A phenylalanine marks the site considered here, sitting in a strand of the target near a short loop and a helical surface rich in leucine. The target is a PqqD family protein from Leifsonia shinshuensis, and the binder is a 121-residue nanobody, numbered sequentially rather than by an antibody scheme. All structures and binding effects below are model predictions, and experiments might show otherwise.

Target: MVHRHARAVVSVETAAGRWAVADVTDFRQFVLTGTSGALWRSFDGHAPDGELVDRLLAAYPGHPASARAECRALIDELVTLRLLEPTHRPEQEQADDAGNGAAR

Starting nanobody: EVQLVESGGGLVQAGGFLRLSCELRGSILSLYSMAWFRQAPGKEREFVAGMSADGSTIEFVKGRFTISRDNAKSTVYLQMSSLKPEDTAIYFCARFARGIIPLTGTPLAYWGRGTQVTVSS

In silico complex, binder last:
Amino acid sequence: MVHRHARAVVSVETAAGRWAVADVTDFRQFVLTGTSGALWRSFDGHAPDGELVDRLLAAYPGHPASARAECRALIDELVTLRLLEPTHRPEQEQADDAGNGAAR
Amino acid sequence: EVQLVESGGGLVQAGGFLRLSCELRGSILSLYSMAWFRQAPGKEREFVAGMSADGSTIEFVKGRFTISRDNAKSTVYLQMSSLKPEDTAIYFCARFARGIIPLTGTPLAYWGRGTQVTVSS
Repeated sequence: MVHRHARAVVSVETAAGRWAVADVTDFRQFVLTGTSGALWRSFDGHAPDGELVDRLLAAYPGHPASARAECRALIDELVTLRLLEPTHRPEQEQADDAGNGAAR
Repeated sequence: EVQLVESGGGLVQAGGFLRLSCELRGSILSLYSMAWFRQAPGKEREFVAGMSADGSTIEFVKGRFTISRDNAKSTVYLQMSSLKPEDTAIYFCARFARGIIPLTGTPLAYWGRGTQVTVSS
């Protein structure tokens, strides 16, 4: 699954790994810290969630065994809160109809 | 089933103090962010204090209200001091994902039923 920051969401990093986040259409406001703050910038609409989690956990080789499941649960919550949204496939030109194969 | 059970509310004179408790059942407290919100009659629910799973806190009632937790008892507290009549409200506990502290209410969180705090002048 690939995600980006939801279109209505603005954010600013207030300290390393700490983000102030707001939805400008309904005025919900959040502070993201810890793991969610560490991942927040990396959601760019291109990298799969699993890759982002793998990169985060590789930076902390002493992490507990539960850390991957916690990261996945966190991403699910950010989607549930509509702070993240799924993206369409990025290569529209190369993903043309089935009659032309992979690269167009 | 996830349940949040608030307690410790009541009637208190201005200048007094209370400690509210919120027990998280059916879930592991140390994995989650927790917050207190309040709602006065005729007003929207507003943020009071929050604590992320890693211990970071945000407290909007400066110098008077302090959030804390006891993971062994699966309980979050709101210590309220120097109470004023404008603190009169129903106080709600809420559970959120690790590292997320909502500053505005959301129906998508797990909410308790609330506990009434009434401060007489």

That phenylalanine is target Phe30. At the start, the binder's CDR3 loop runs alongside it, making backbone hydrogen bonds with target Gln29, Val31 and Thr33 and reaching the helical residues Glu77, Leu78 and Leu81. Every substitution is in the binder, and each variant is compared with the working design, the best one so far.

## Variant 1: Thr104Arg

Thr104, in CDR3, lies against target Arg28 and Gln29 and hydrogen-bonds to the Gln29 backbone. Arginine here is predicted to be strongly deleterious. The complex cannot be modelled reliably, but a long, positive side chain may be poorly suited to a spot beside the target's own arginine.

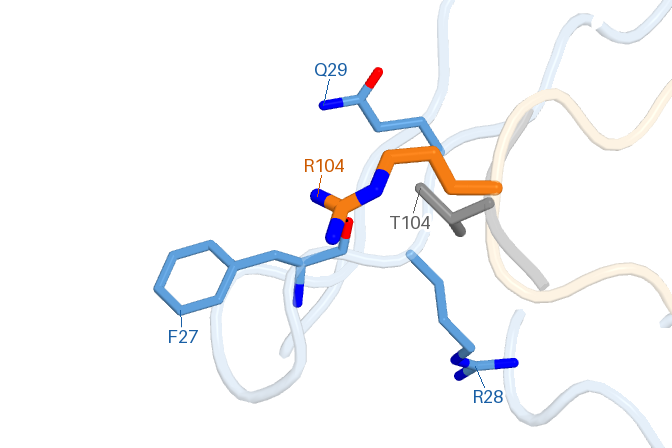
Thr104Arg near target Phe27, Arg28 and Gln29, with the old side chain gray, the new one orange and target residues blue. Dashes in these pictures mark polar contacts in a single prediction; the discussion ignores those that don't recur across predictions.

## Variant 2: Ile58Val/Pro102Leu

Ile58, in CDR2, touches target Val31, while Pro102, in CDR3, rests on target Phe30. The pair ranks far worse. No dependable binding geometry emerges, and this variant alone cannot tell us which substitution is responsible.

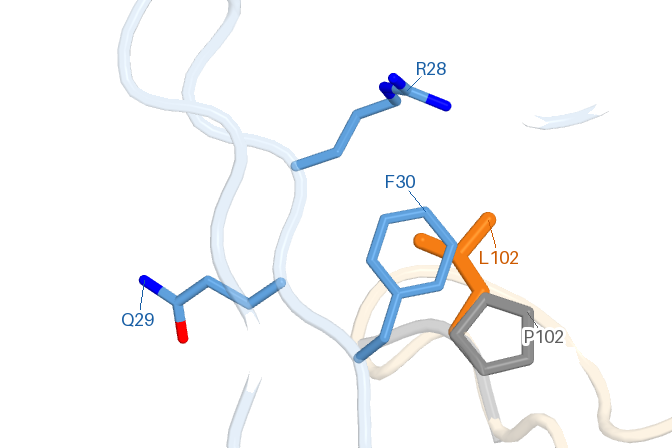
Pro102Leu with target Arg28, Gln29 and Phe30.

## Variant 3: Pro102Leu

Now only the proline against target Phe30 is replaced. This too ranks far worse, with the binder's placement uncertain, so Pro102Leu suffices to explain the previous result. Proline's ring probably both fits the aromatic surface and restrains the loop, which leucine cannot do despite being hydrophobic.

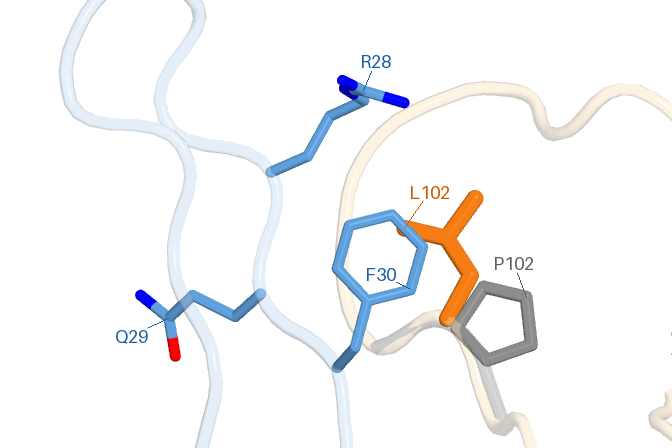
Pro102Leu beside target Arg28, Gln29 and Phe30.

## Variant 4: Ala53Gly/Gly99Ser

Ala53, in CDR2, has no stable contact with the target. Gly99, in CDR3, hydrogen-bonds through its backbone to target Thr33 and Ser36. Together the substitutions are predicted to be highly beneficial, and they enter the working design.

Ser99 keeps the backbone pairing, touches target Gly34 and adds hydrogen bonding to target Thr33 and Ser36. Gly53 makes no lasting contact, but its neighbours engage: binder Ser52 and Ser56 meet target Thr33, and the backbone of binder Thr57 bonds to target Arg18. A hydroxyl plausibly suits this polar loop, and glycine may let CDR2 settle closer, though the credit cannot be divided.

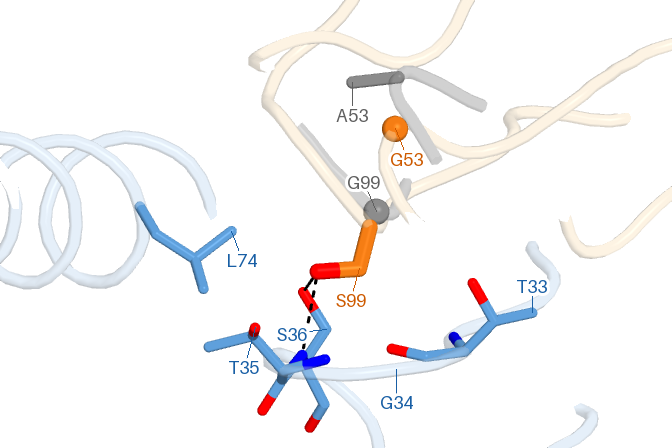
Gly99Ser and Ala53Gly with target Thr33, Gly34, Thr35, Ser36 and Leu74.

## Variant 5: Ile100Val/Thr106Trp

In CDR3, Ile100 sits among target Leu32, Leu74, Glu77, Leu78 and Leu81, whereas Thr106 makes no consistent contact. The combination ranks much worse. Val100 touches target Phe30, Leu32 and Leu81 but no longer reaches Leu74, Glu77 or Leu78, and Trp106 lands on target Arg28 and Phe30. The shorter valine may underfill the hydrophobic patch, or the bulky tryptophan may disturb the loop.

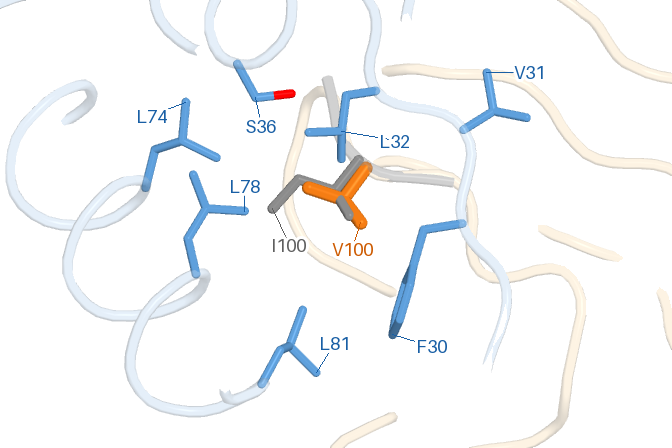
Ile100Val among target Phe30, Val31, Leu32, Ser36, Leu74, Leu78 and Leu81.

## Variant 6: Leu108Phe

Leu108, late in CDR3, contacts target Leu81 in the working design. Phenylalanine is predicted to be strongly beneficial and is carried forward. It touches both Thr80 and Leu81 of the target, although binder Ile58 loses contact with target Val31. The broad, flat ring probably covers this nonpolar surface more fully than leucine does.

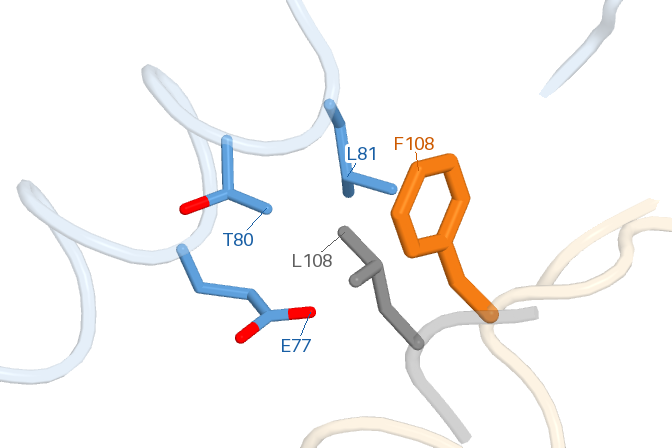
Leu108Phe beside target Glu77, Thr80 and Leu81.

## Variant 7: Ile101Met/Leu103Ile

These CDR3 residues pair with the target strand through their backbones, Ile101 with Val31 and Leu103 with Gln29. Leu103 also lies against target Gln29, Phe30 and Val31. Conservative as they look, the substitutions rank far worse.

Both backbone pairings survive, Ile103 keeps the same partners, and Met101 adds contact with target Val31. Elsewhere, binder Ile58 and Thr104 gain interactions, but binder Ser52 and Ser56 leave target Thr33 and binder Phe96 leaves target Leu81. Altered side-chain shapes may shift the whole binder, though the local contacts do not explain so large a drop.

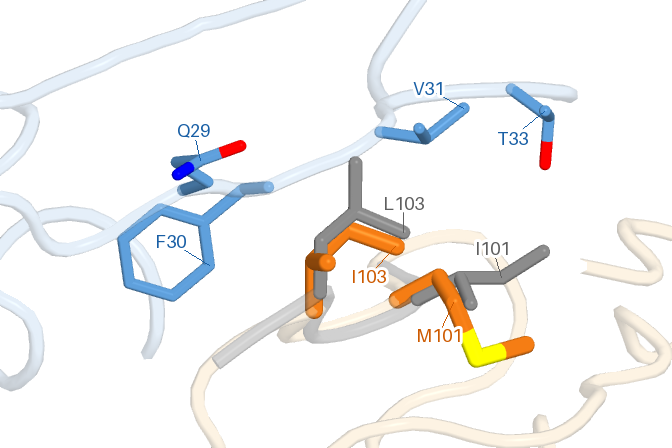
Leu103Ile and Ile101Met along target Gln29, Phe30, Val31 and Thr33.

## Variant 8: Thr104Arg

This substitution returns in the updated working design, where Thr104 still contacts target Arg28 and Gln29 and bonds to the Gln29 backbone. Again the prediction is strongly deleterious. Arg104 stays against target Gln29 and pairs with it backbone to backbone, but loses target Arg28, while binder Phe96 loses target Leu81. Charge repulsion or excess length would fit both arginine results.

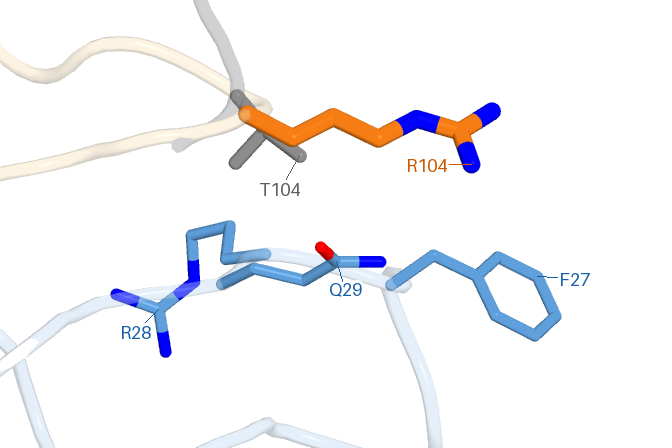
Thr104Arg next to target Phe27, Arg28 and Gln29.

## Variant 9: Phe96Trp

Phe96, in CDR3, bridges target Phe30 and Leu81, linking strand and helix. With tryptophan, the design ranks far worse. Its position on the target becomes unclear, so we can only infer that the larger ring system is hard to accommodate.

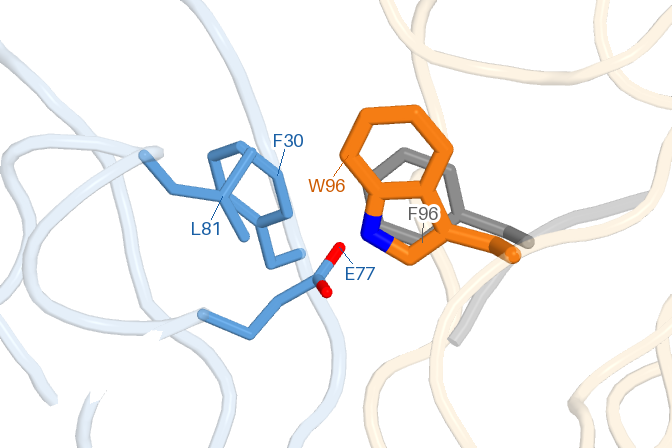
Phe96Trp with target Phe30, Glu77 and Leu81.

## Variant 10: Phe96Leu/Thr104His

This variant replaces both the ring between target Phe30 and Leu81 and the threonine beside target Arg28 and Gln29. The effect is predicted to be severely deleterious, and no trustworthy complex is obtained. Leucine may cover too little, and histidine, like arginine, may be too large for position 104. Neither is tested alone.

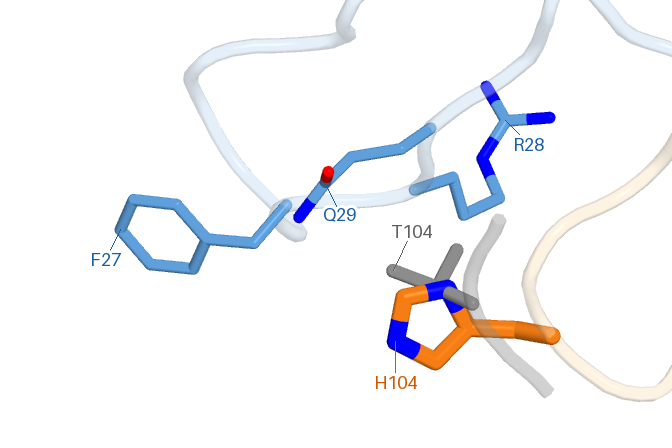
Thr104His near target Phe27, Arg28 and Gln29.

## Variant 11: Ala97Asn/Ile101Leu

In CDR3, Ala97 touches target Glu77, and Ile101 pairs with the backbone of target Val31. The variant ranks worse. Asn97 forms a hydrogen bond to target Glu77 and Leu101 keeps the pairing, but binder Ser52, Ser56 and Thr57 lose their hold on target Thr33 and Arg18. A new hydrogen bond is thus no guarantee of improvement. Both variants that replace Ile101 loosen CDR2 from target Thr33, hinting that isoleucine helps position that loop, but each includes another substitution.

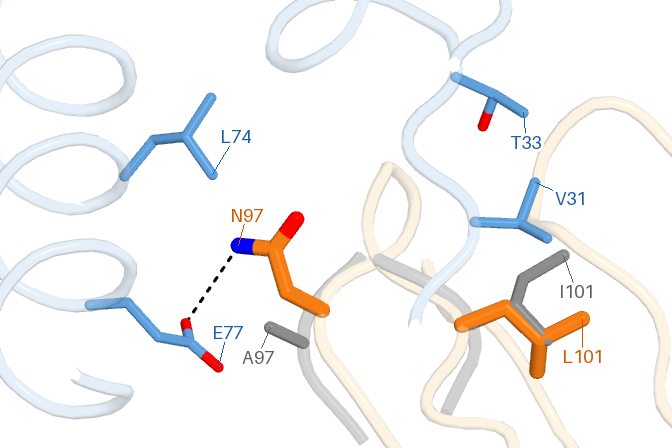
Ile101Leu and Ala97Asn with target Val31, Thr33, Leu74 and Glu77.

## Variant 12: Ser99Tyr

Ser99 touches target Gly34 and hydrogen-bonds to target Thr33 and Ser36. Tyrosine is predicted to be beneficial and joins the working design. It retains backbone bonds to both residues while lying across target Thr33, Gly34 and Thr35, and binder Ser52 adds close contact with target Thr33. Glycine's lack of a side chain likely leaves room for the ring, whose coverage seems to outweigh serine's side-chain bonding.

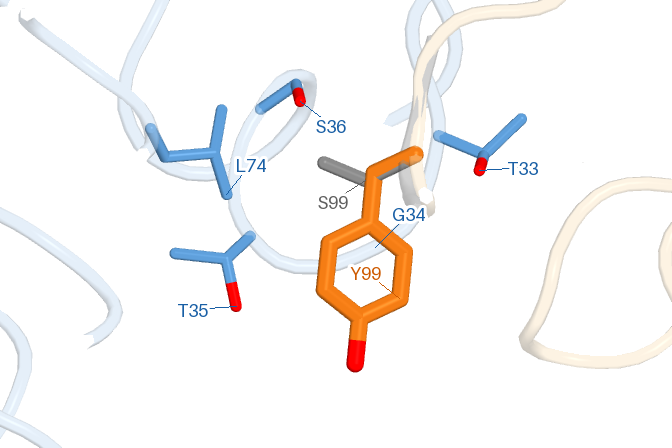
Ser99Tyr with target Thr33, Gly34, Thr35, Ser36 and Leu74.

## Variant 13: Tyr99Pro

Tyr99 covers target Thr33 to Thr35, with its backbone bonded to target Thr33 and Ser36. Proline ranks far worse and yields no credible docked structure. Unlike glycine, serine and tyrosine, it has no backbone NH and sharply restricts the chain, so it probably disrupts that hydrogen bonding.

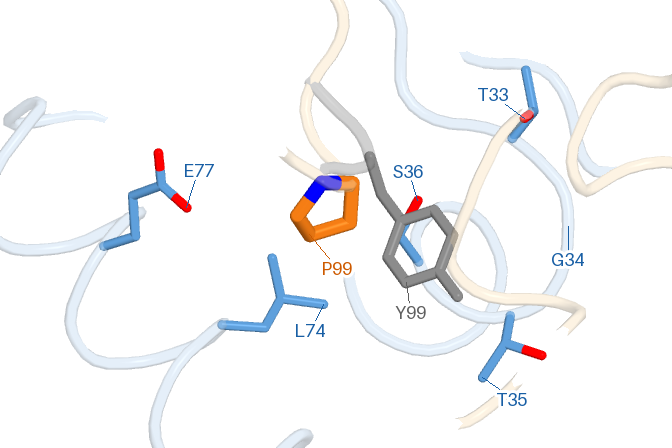
Tyr99Pro beside target Thr33, Gly34, Thr35, Ser36, Leu74 and Glu77.

## Variant 14: Ser52Gly/Ser56Thr

Both CDR2 serines touch target Thr33, and Ser52 also hydrogen-bonds to it. The pair is predicted to be neutral, so the working design stands. Gly52 loses contact and binder Thr57 loses its bond to target Arg18. However, Thr56 touches target Arg18 and Thr33, and binder Asp54 takes up a bond to the latter. Gains and losses appear to balance.

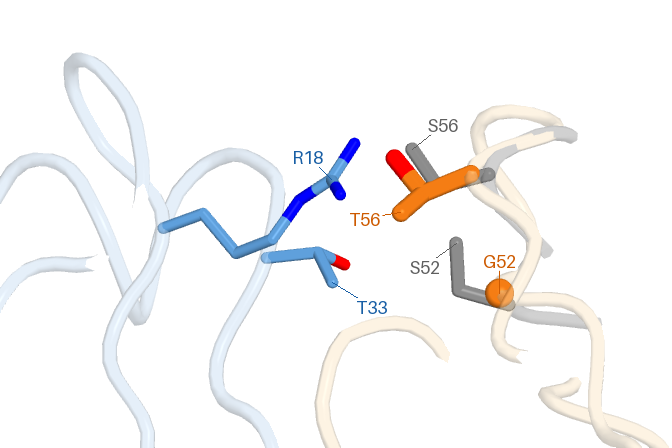
Ser56Thr and Ser52Gly with target Arg18 and Thr33.

## Variant 15: Ile58Lys

Ile58 contacts target Val31 in the current working design. Lysine ranks about the same and is not adopted. It touches the same valine, probably through its hydrocarbon stem, with the charged tip free to face solvent.

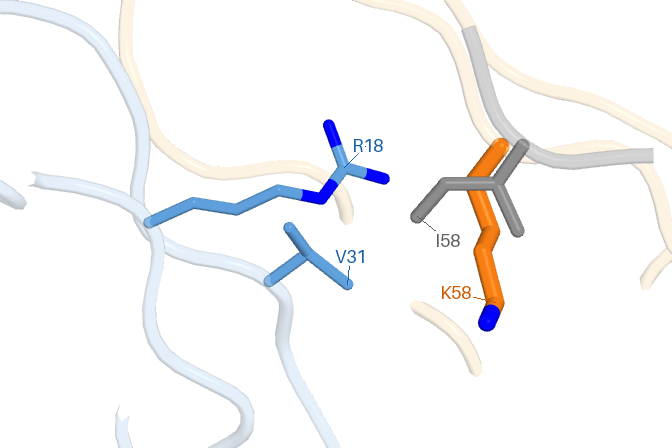
Ile58Lys near target Arg18 and Val31.

## Variant 16: Ser56Gly/Tyr99Ser

Ser56 rests against target Thr33, and Tyr99 spans target Thr33 to Thr35. Replacing both is predicted to be deleterious. Gly56 makes no persistent contact, and Ser99 regains side-chain bonding to target Ser36 but covers only Gly34. Binder Phe96 and Ile100 also lose target Phe30. The result agrees with the earlier preference for tyrosine over serine, leaving the effect of Gly56 unresolved.

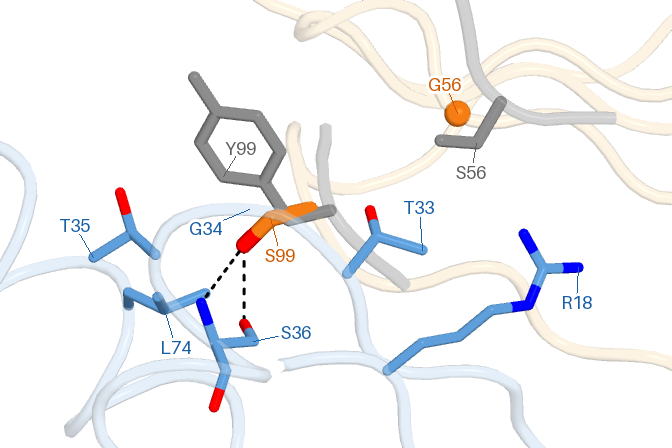
Tyr99Ser and Ser56Gly with target Arg18, Thr33, Gly34, Thr35, Ser36 and Leu74.

## What the target asks of a binder

The best design overall is variant 12, which carries Ala53Gly/Gly99Tyr/Leu108Phe. It ranks far better than the start, and its interface is predicted with confidence.

Final nanobody: EVQLVESGGGLVQAGGFLRLSCELRGSILSLYSMAWFRQAPGKEREFVAGMSGDGSTIEFVKGRFTISRDNAKSTVYLQMSSLKPEDTAIYFCARFARYIIPLTGTPFAYWGRGTQVTVSS

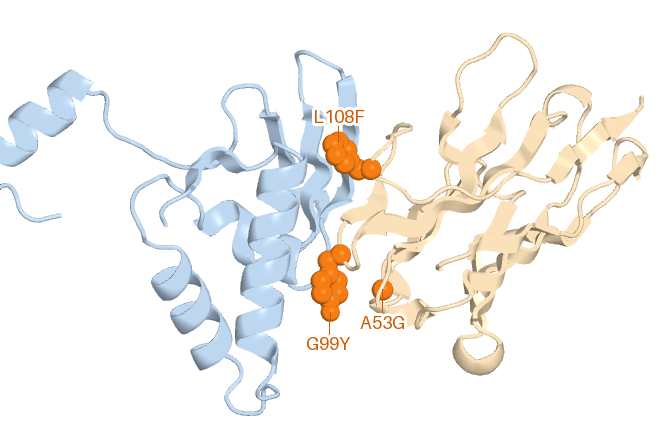
The final complex, with the target pale blue, the binder pale orange and side chains that differ from the start as orange spheres.

The predictions favor a CDR3 whose backbone at positions 99, 101 and 103 pairs with target Thr33, Val31 and Gln29. Around that framework they favor well-fitted nonpolar side chains: Pro102 on target Phe30, Phe96 between target Phe30 and Leu81, and Phe108 on target Leu81. Binder Tyr99 is preferred over the target's Thr33 to Thr35, and the compact binder Thr104 beside target Arg28.

Binder Ile100, among the target's leucines, and its neighbours Ala97, Ile101 and Leu103 also seem worth keeping, though they were only changed in combinations. CDR2, retained with Gly53, looks more tolerant: small residues can trade contacts around target Thr33, and position 58 accepts isoleucine or lysine.

The predictions argue against proline at binder position 99, leucine at 102, tryptophan at 96 and arginine at 104, and against assuming that a similar side chain or an extra hydrogen bond will preserve the fit.